How does a small protein grip a site that offers both polar backbone groups and greasy side chains? This YbaK/EbsC family protein from Endozoicomonas presents a strand edge, which can hydrogen-bond to water or to a partner, beside a largely nonpolar stretch of helix and loop.

The target sequence: MIDLHGFISEYGADWIKVFHPPVTSCDEFNNLFPELPGSRAKNLFLCDRKARQFYLLVIEDHKHLDWKHISKLAGKRLQMASVDNLKEQLNLDRGALSIFALINDPERKVTLMVDEDVWSSEAVQCHTLNNTNTAVVPIDGIKHFLTLTAHEALIISLPA

The starting minibinder, 67 residues long: ELVLYIEKSFRPSTGKQEEQVDKLKKIFGSPPSIYPDSYYTYSAEILPDGRINITFPIYKRKKRKHQ

Co-folded model of the target and the binder:
Amino acid sequence: MIDLHGFISEYGADWIKVFHPPVTSCDEFNNLFPELPGSRAKNLFLCDRKARQFYLLVIEDHKHLDWKHISKLAGKRLQMASVDNLKEQLNLDRGALSIFALINDPERKVTLMVDEDVWSSEAVQCHTLNNTNTAVVPIDGIKHFLTLTAHEALIISLPA
Amino acid sequence: ELVLYIEKSFRPSTGKQEEQVDKLKKIFGSPPSIYPDSYYTYSAEILPDGRINITFPIYKRKKRKHQ
């Protein structure tokens, strides 16, 4: 298992890093940094009805989640995972969730689904495991991170 | 007081410090709208691995007057 601090220090040394007051929503962060480059994405932690399969959904922050559509892509009915599920599975609070949370999923129990509009961007704004730290991560940095954690991204099409 | 802190490093072979500072200034342009009385400072230091680290602390002015 890799250490996220070490990954960012070595691989992401030249990424823009922002240290800021705690934020709990995309709107709060966007108000602090209206000019920050990179795709603004929201991160949703989902599960099936029995909370046996978990999903991390990364979509552009302005898009609304179409539950019927995303459930069809997953092949089962999905719902928001509880705060307890998030803590148990990824050891995080809701406001700190990002793709980097997968560092806490060494058994690859969480399925990553990424909006194609996020995946095709040059960079993504990502919390680095707390809601006071954010990095502008080039998409190649996201891809490299995922090869190290051995997660695959399911690239999905979501209407605006 | 310190309200925001931005950080970026680069290798000297890939660019000049002044150019990197200018890029960061363009990103922020003016003080963030929620901190209209803020101001920028910046510093640069050489890291142990030879990279130049630029930091942009953003401070809220503290002794002018309450607005």
């Amino acid at each position: 298992m890799i250490d996220l601090h070490g990954f960012i220090s070595e691989y992401g040394a030249d990424w823009i890093k922002v240290f800021h007051p705690p934020v709990t929503s995309c709107d709060e962060f966007n108000n602090l940094f209206p000019e920050l480059p990179g795709s603004r994405a929201k991160n949703l932690f989902l599960c099936d009805r029995k909370a046996r399969q978990f999903y991390l959904l990364v979509i552009e922050d302005h898009k609304h989640l179409d539950w019927k559509h995303i459930s069809k892509l997953a092949g089962k009915r999905l719902q928001m995972a509880s705060v307890d599920n998030l803590k148990e599975q990824l050891n995080l609070d809701r406001g700190a969730l990002s793709i980097f949370a997968l560092i806490n999923d060494p058994e690859r129990k969480v399925t990553l689904m990424v909006d194609e509009d996020v995946w095709s961007s040059e960079a993504v704004q990502c919390h680095t495991l707390n809601n006071t730290n954010t990095a502008v991560v080039p998409i190649d940095g996201i891809k490299h991170f995922l090869t190290l954690t051995a997660h695959e991204a399911l690239i999905i099409s979501l209407p605006a | 007081e310190l309200v925001l802190y931005i950080e970026k490093s680069f290798r000297p072979s890939t660019g000049k410090q002044e150019e990197q500072v200018d890029k960061l200034k363009k990103i922020f342009g003016s003080p963030p709208s929620i901190y209209p009385d803020s101001y920028y400072t910046y510093s640069a230091e050489i890291l142990p691995d030879g990279r130049i680290n630029i930091t942009f602390p953003i401070y809220k002015r503290k002794k002018r007057k309450h607005q």

Nothing here has been assayed: all structures and effects on binding are a model's predictions.

The binder's first strand runs along target residues Ala13 to His20, while its first helix meets the target's Leu32, Phe33 and Pro37. Each mutant is built on, and compared with, the best design so far, called the baseline. Changes always refer to binder residues.

## Mutant 1: strand and helix

With p.Leu4Ile, p.Tyr5Arg, p.Lys8Gln and p.Pro31Val, predicted binding is stronger. The binder's Ile4 keeps leucine's contacts with target His20 and Phe33 and adds Pro21 and Leu32. Its Val31 reaches target Phe33, where proline had no steady partner, while its Arg5 and Gln8 preserve their predecessors' contacts.

Elsewhere, binder Lys26 forms a salt bridge with target Glu35, and binder Ser30 and Pro32 gain contacts, though binder Phe28 loses its packing against Phe33 on the target. Fuller coverage of nonpolar surface may explain the gain, but no change can be singled out. All four enter the baseline.

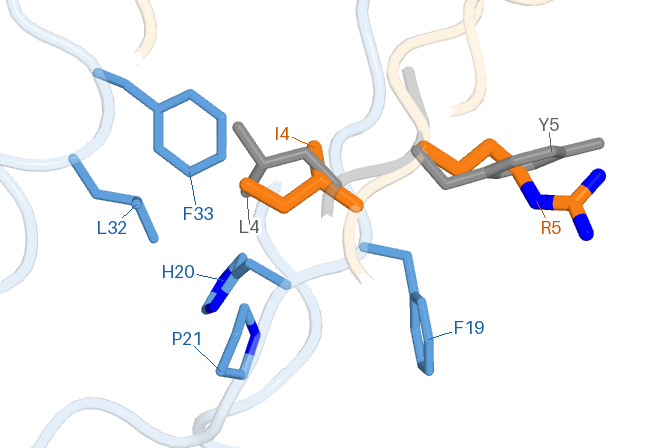
The changes p.Leu4Ile and p.Tyr5Arg, with old side chains gray and new ones orange, beside target Phe19, His20, Pro21, Leu32 and Phe33 in blue. The close-ups each come from a single predicted structure, whose polar contacts are dashed; only those that persist from model to model count as bonds in the text.

## Mutant 2: along the helix

Combining p.Leu24Lys, p.Ile27Leu, p.Ser30Gly and p.Pro32Ser is expected to hurt badly. In the baseline, these positions rest against target Ile16 and the stretch from Asn31 to Pro37; the mutant cannot be placed reliably. A charged lysine facing the target's nonpolar Ile16 is one plausible cost. The baseline stands.

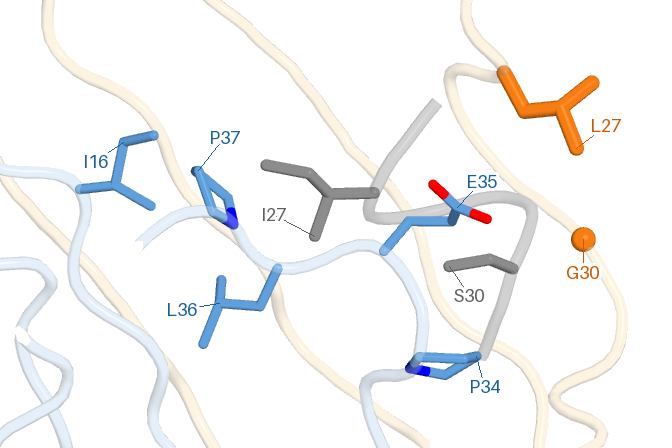
The changes p.Ile27Leu and p.Ser30Gly, laid onto the baseline pose near target Ile16 and Pro34 to Pro37.

## Mutant 3: smaller side chains

The mutant carrying p.Arg5Lys, p.Glu7Gly, p.Ser9Ala and p.Ile27Val is predicted to bind more weakly. Backbone pairing with target Lys17 and Phe19 survives, but binder Lys5 no longer packs against that phenylalanine, binder Ala9 loses the hydrogen bond to target Ala13, and binder Val27 falls short of target Pro37. Binder Pro32 also loses its contacts. These losses apparently outweigh a new contact between binder Leu2 and target Phe19, and nothing is kept.

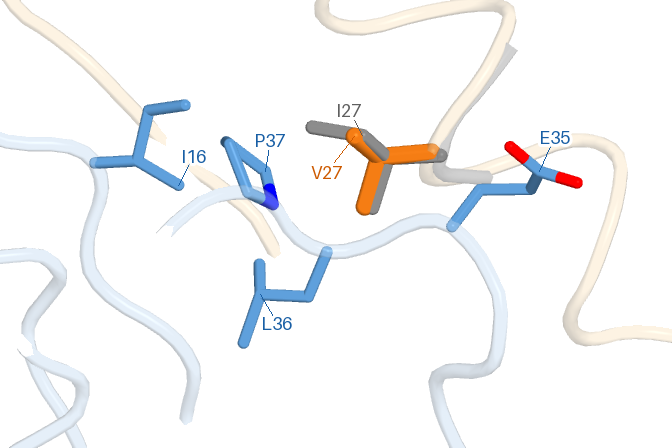
The change p.Ile27Val beside target Ile16, Glu35, Leu36 and Pro37.

## Mutant 4: position 30 alone

For p.Ser30Gly alone, the predicted effect is strongly negative. The serine lies against target Pro34 and Glu35, and without it no dependable binding arrangement emerges. Glycine removes a side chain and loosens the backbone, which this particular baseline seems unable to absorb. The change could by itself account for mutant 2, and it is set aside.

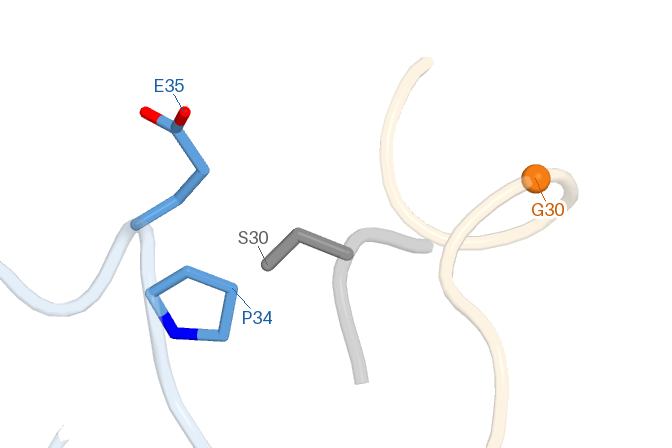
The change p.Ser30Gly, laid onto the baseline pose near target Pro34 and Glu35.

## Mutant 5: position 8 alone

Predicted binding is weaker with p.Gln8Leu. Like glutamine, leucine touches target Ile16, but its hydrocarbon side chain cannot donate a hydrogen bond to the backbone of target Asp14. That missing bond is the likely cost, and glutamine stays.

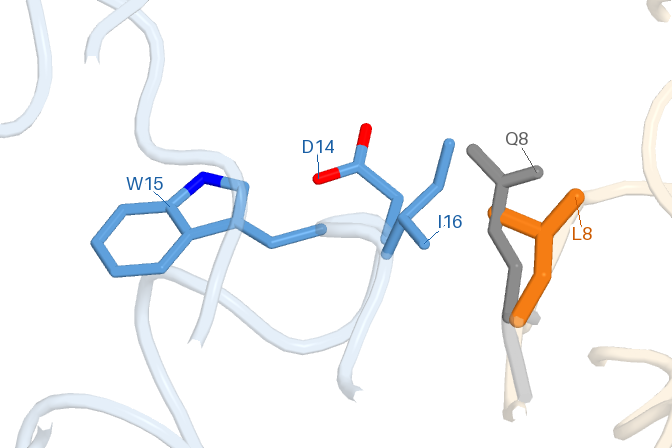
The change p.Gln8Leu beside target Asp14, Trp15 and Ile16.

## Mutant 6: prolines in and out

Together, p.Val3Ile, p.Arg5Pro, p.Gln8Leu and p.Pro32Glu are expected to hurt. Proline has no backbone NH, which probably explains why binder position 5 stops pairing with target Phe19. The binder docks differently: its Leu8 meets target Ile16 and Val18 without the bond to Asp14, and its Ile3 and Glu32 have no steady partners. The baseline is unchanged.

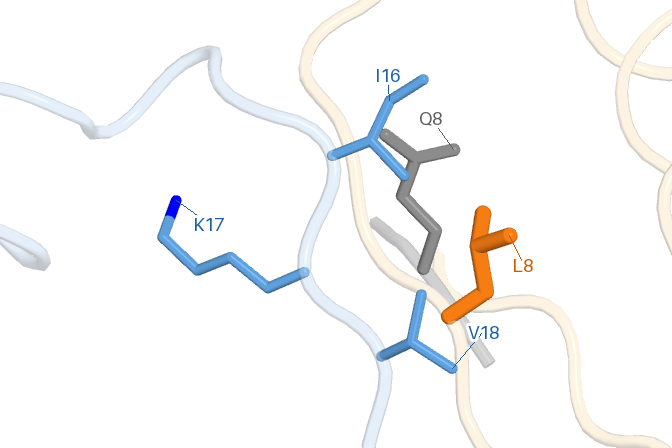
The change p.Gln8Leu near target Ile16, Lys17 and Val18, with the old binder laid onto the new pose.

## Mutant 7: helix and fourth strand

With p.Gln20Val, p.Ser30Gly, p.Pro32Tyr and p.Phe56Leu, the design is predicted to bind far more weakly. Binder positions 20 and 56 have no lasting target contact in the baseline, whereas 30 and 32 touch target Asn31, Leu32, Pro34 and Glu35. The mutant's placement is uncertain, as with the glycine alone, so it says little about the other changes. None is retained.

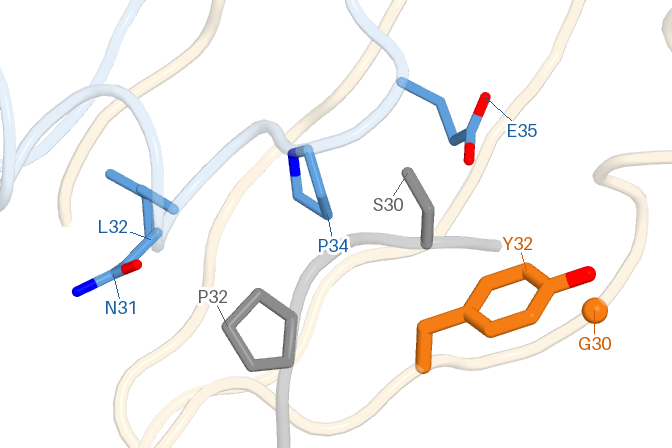
The changes p.Pro32Tyr and p.Ser30Gly, laid onto the baseline pose near target Asn31, Leu32, Pro34 and Glu35.

## Mutant 8: rearranged charges

The set p.Arg5Ile, p.Glu7Gln, p.Ser30Asp and p.Pro32Ile leaves predicted binding about the same. Backbone bonds to target Lys17 and Phe19 persist, and binder Ile5 leans on the aromatic ring as arginine did. Binder Asp30 brings a like charge near target Glu35, the salt bridge from binder Lys26 disappears, and binder position 32 loses its contacts. These features may matter little, or their loss may be offset. The baseline stays.

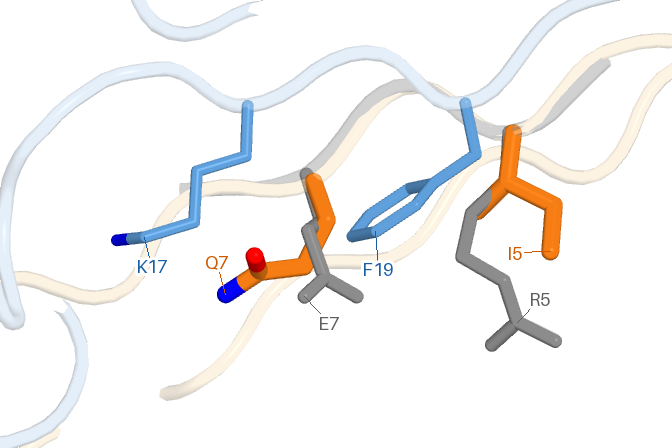
The changes p.Arg5Ile and p.Glu7Gln beside target Lys17 and Phe19.

## Mutant 9: position 3 alone

The change p.Val3Leu is expected to help. Both side chains only graze target Phe19, His20 and Pro21, so direct contacts do not explain it. Elsewhere, binder Leu2 gains target Phe19, binder Ile27 gains target Ile16, and binder Ser30 hydrogen-bonds to the backbone of target Leu32. Contacts with target Glu35 go, as does binder Val31's with target Phe33. The binder may be settling differently, and its Leu3 joins the baseline.

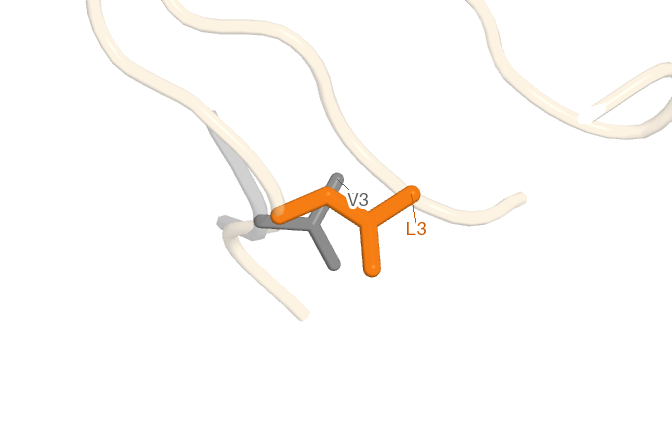
The change p.Val3Leu, with no target residue close enough to draw.

## Mutant 10: positions 2, 7, 8 and 24

Predicted binding is much weaker with p.Leu2Lys, p.Glu7Ser, p.Gln8Ala and p.Leu24Gln. No trustworthy complex emerges. Polar residues replace the leucines covering target Phe19 and Ile16, and alanine lacks the amide that reaches target Asp14; any of these could contribute. All four changes are dropped.

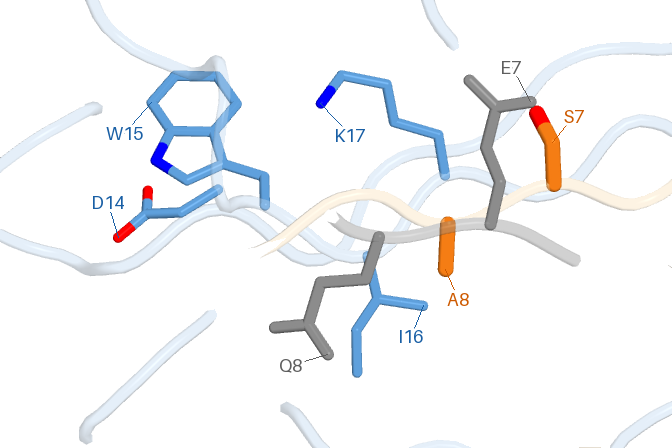
The changes p.Gln8Ala and p.Glu7Ser, laid onto the baseline pose near target Asp14 to Lys17.

## Mutant 11: positions 2, 7, 27 and 30

The predicted effect of p.Leu2Gln, p.Glu7Met, p.Ile27Phe and p.Ser30Arg is strongly negative. In the baseline, binder Ile27 fits among target Ile16, Leu36 and Pro37, and binder Ser30 sits against target Leu32 and Pro34. Larger side chains might crowd both spots, although there is no reliable pose to confirm it. The baseline holds.

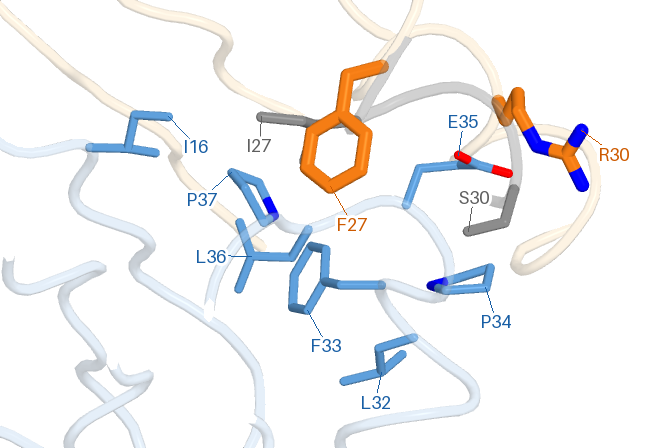
The changes p.Ile27Phe and p.Ser30Arg, laid onto the baseline pose near target Ile16 and Leu32 to Pro37.

## Mutant 12: from helix to tail

With p.Ser30Gly, p.Ile34Val, p.Asn53Ile and p.Gln67Asn, the design is predicted to bind more tightly. The contacts do not show why. Binder Gly30 gives up the hydrogen bond to target Leu32, binder Val34 touches that leucine as isoleucine did, and binder Leu2 leaves target Phe19. Binder positions 53 and 67 have no steady target contact before or after.

All four changes are carried forward, including the glycine so costly in mutant 4. Its effect seems to depend on context, perhaps the binder's Leu3 or the accompanying changes.

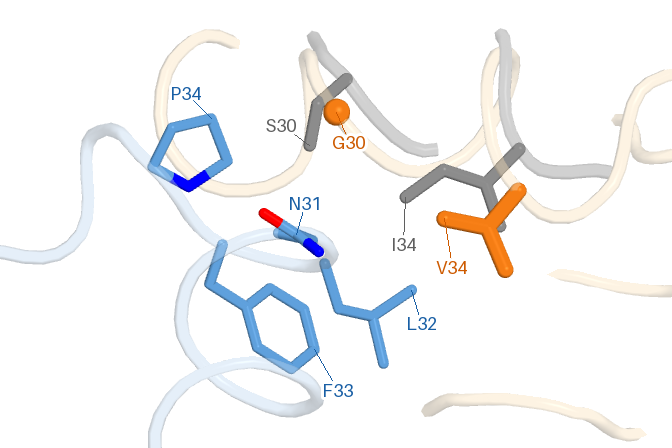
The changes p.Ser30Gly and p.Ile34Val beside target Asn31 to Pro34.

## Mutant 13: positions 3, 7, 28 and 51

Introducing p.Leu3Ile, p.Glu7Arg, p.Phe28Asp and p.Arg51Leu is expected to hurt severely. The baseline's Phe28 only brushes target Phe33, and its Arg51 touches target Ala13; the mutant has no convincing docked position. Aspartate might disturb the binder's own packing, or arginine might repel target Lys17. None of the changes is kept.

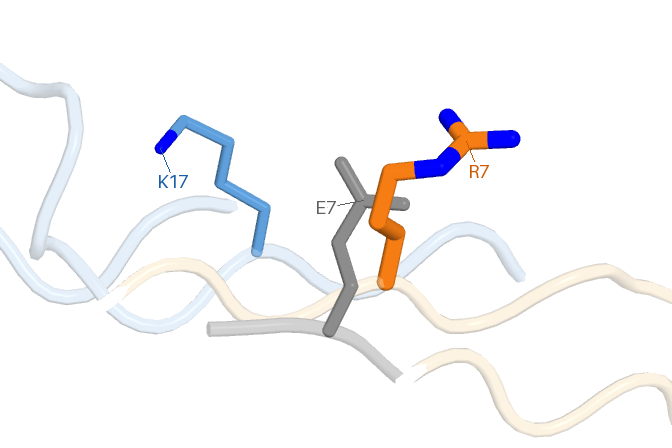
The change p.Glu7Arg, laid onto the baseline pose near target Lys17.

## Mutant 14: added aromatics

The combination p.Glu7Met, p.Gln8Phe, p.Leu24Tyr and p.Ile27Val makes predicted binding far weaker. The strand slips by two residues: binder positions 7 and 9 now pair with target Phe19 and Lys17, taking over from 5 and 7. Binder Phe8 meets target Val18 and Phe33 instead of Asp14 and Ile16, while binder Ile4 loses target His20 and Phe33. Binder Tyr24 still touches target Ile16, but binder Val27 does not. Extra bulk may drive the shift, and the baseline remains.

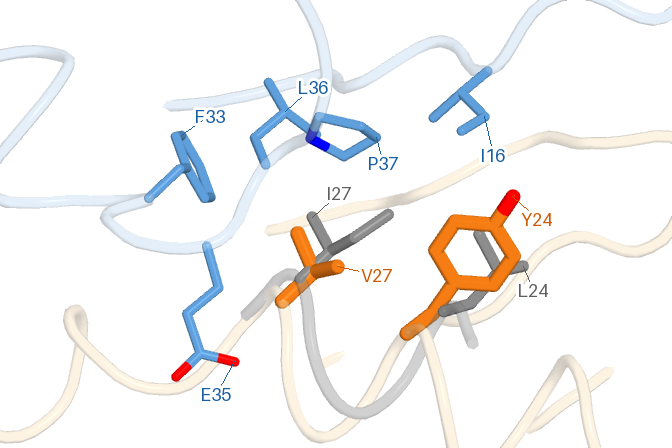
The changes p.Ile27Val and p.Leu24Tyr beside target Ile16, Phe33, Glu35, Leu36 and Pro37.

## Mutant 15: the N-terminus

The predicted effect of p.Glu1Gln is about neutral. Neither side chain steadily engages the target, so this charge probably matters little. Glutamate stays.

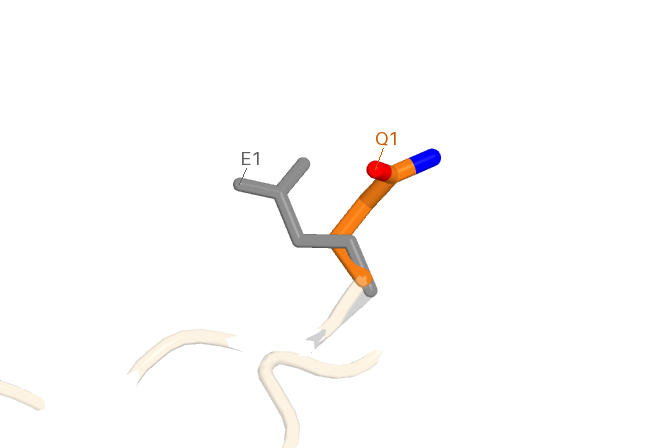
The change p.Glu1Gln, with no target residue near enough to show.

## Mutant 16: position 9 alone

With p.Ser9Asp, predicted binding is much weaker. Serine hydrogen-bonds to the backbone of target Ala13; aspartate bonds through its own backbone and rests against that alanine. Binder Gln8 gains packing with target Asp14, while binder Arg51 loses target Ala13. These modest differences do not explain so large a drop, though repulsion from the target's Asp14 may contribute. Serine is retained.

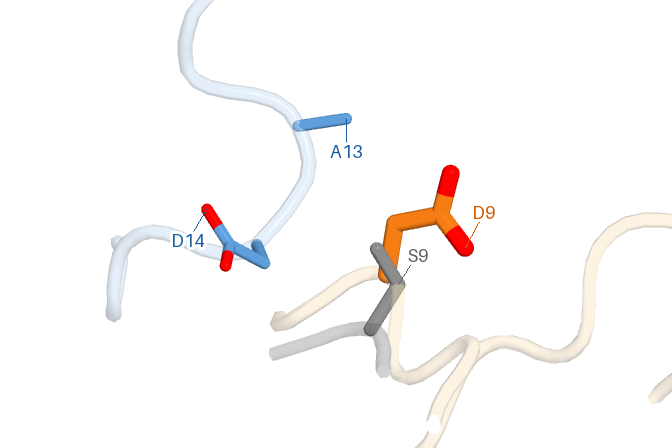
The change p.Ser9Asp beside target Ala13 and Asp14.

## What this target wants

The best design overall is mutant 12, which includes the changes from mutants 1 and 9. Its interface is confidently modelled, and it is predicted to bind far more tightly than the start.

Its sequence: ELLIRIEQSFRPSTGKQEEQVDKLKKIFGGVPSVYPDSYYTYSAEILPDGRIIITFPIYKRKKRKHN

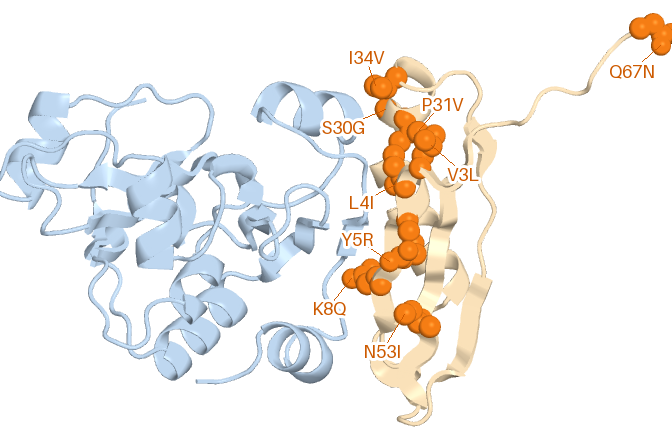
The whole final complex, with the target pale blue, the binder pale orange and side chains that differ from the start as orange spheres.

The predictions favor a binder strand whose positions 5 and 7 pair, backbone to backbone, with target Phe19 and Lys17. Side chains there have some latitude: tyrosine, arginine and isoleucine at 5 all cover the target's ring, and glutamate or glutamine appears acceptable at 7. Next come neutral hydrogen-bond donors, binder Gln8 and Ser9, for the backbone of target Asp14 and Ala13, with binder Arg51 alongside.

Around this strand, the predictions favor medium-sized aliphatic residues. Binder Ile4 meets target His20, Pro21 and Phe33; binder Leu24 and Ile27 together cover target Ile16, Leu36 and Pro37; and binder Val34, joined by the aromatic Tyr35, covers target Leu32. Leucine is preferred to valine at binder position 3, apparently indirectly.

Single changes argue against leucine at binder position 8 and aspartate at 9. Combined changes warn, less directly, against proline at 5, polar residues at 24 and aromatic bulk at 8, 24 or 27. Glycine at 30 is favored only in some company, so it needs judging within the whole binder sequence.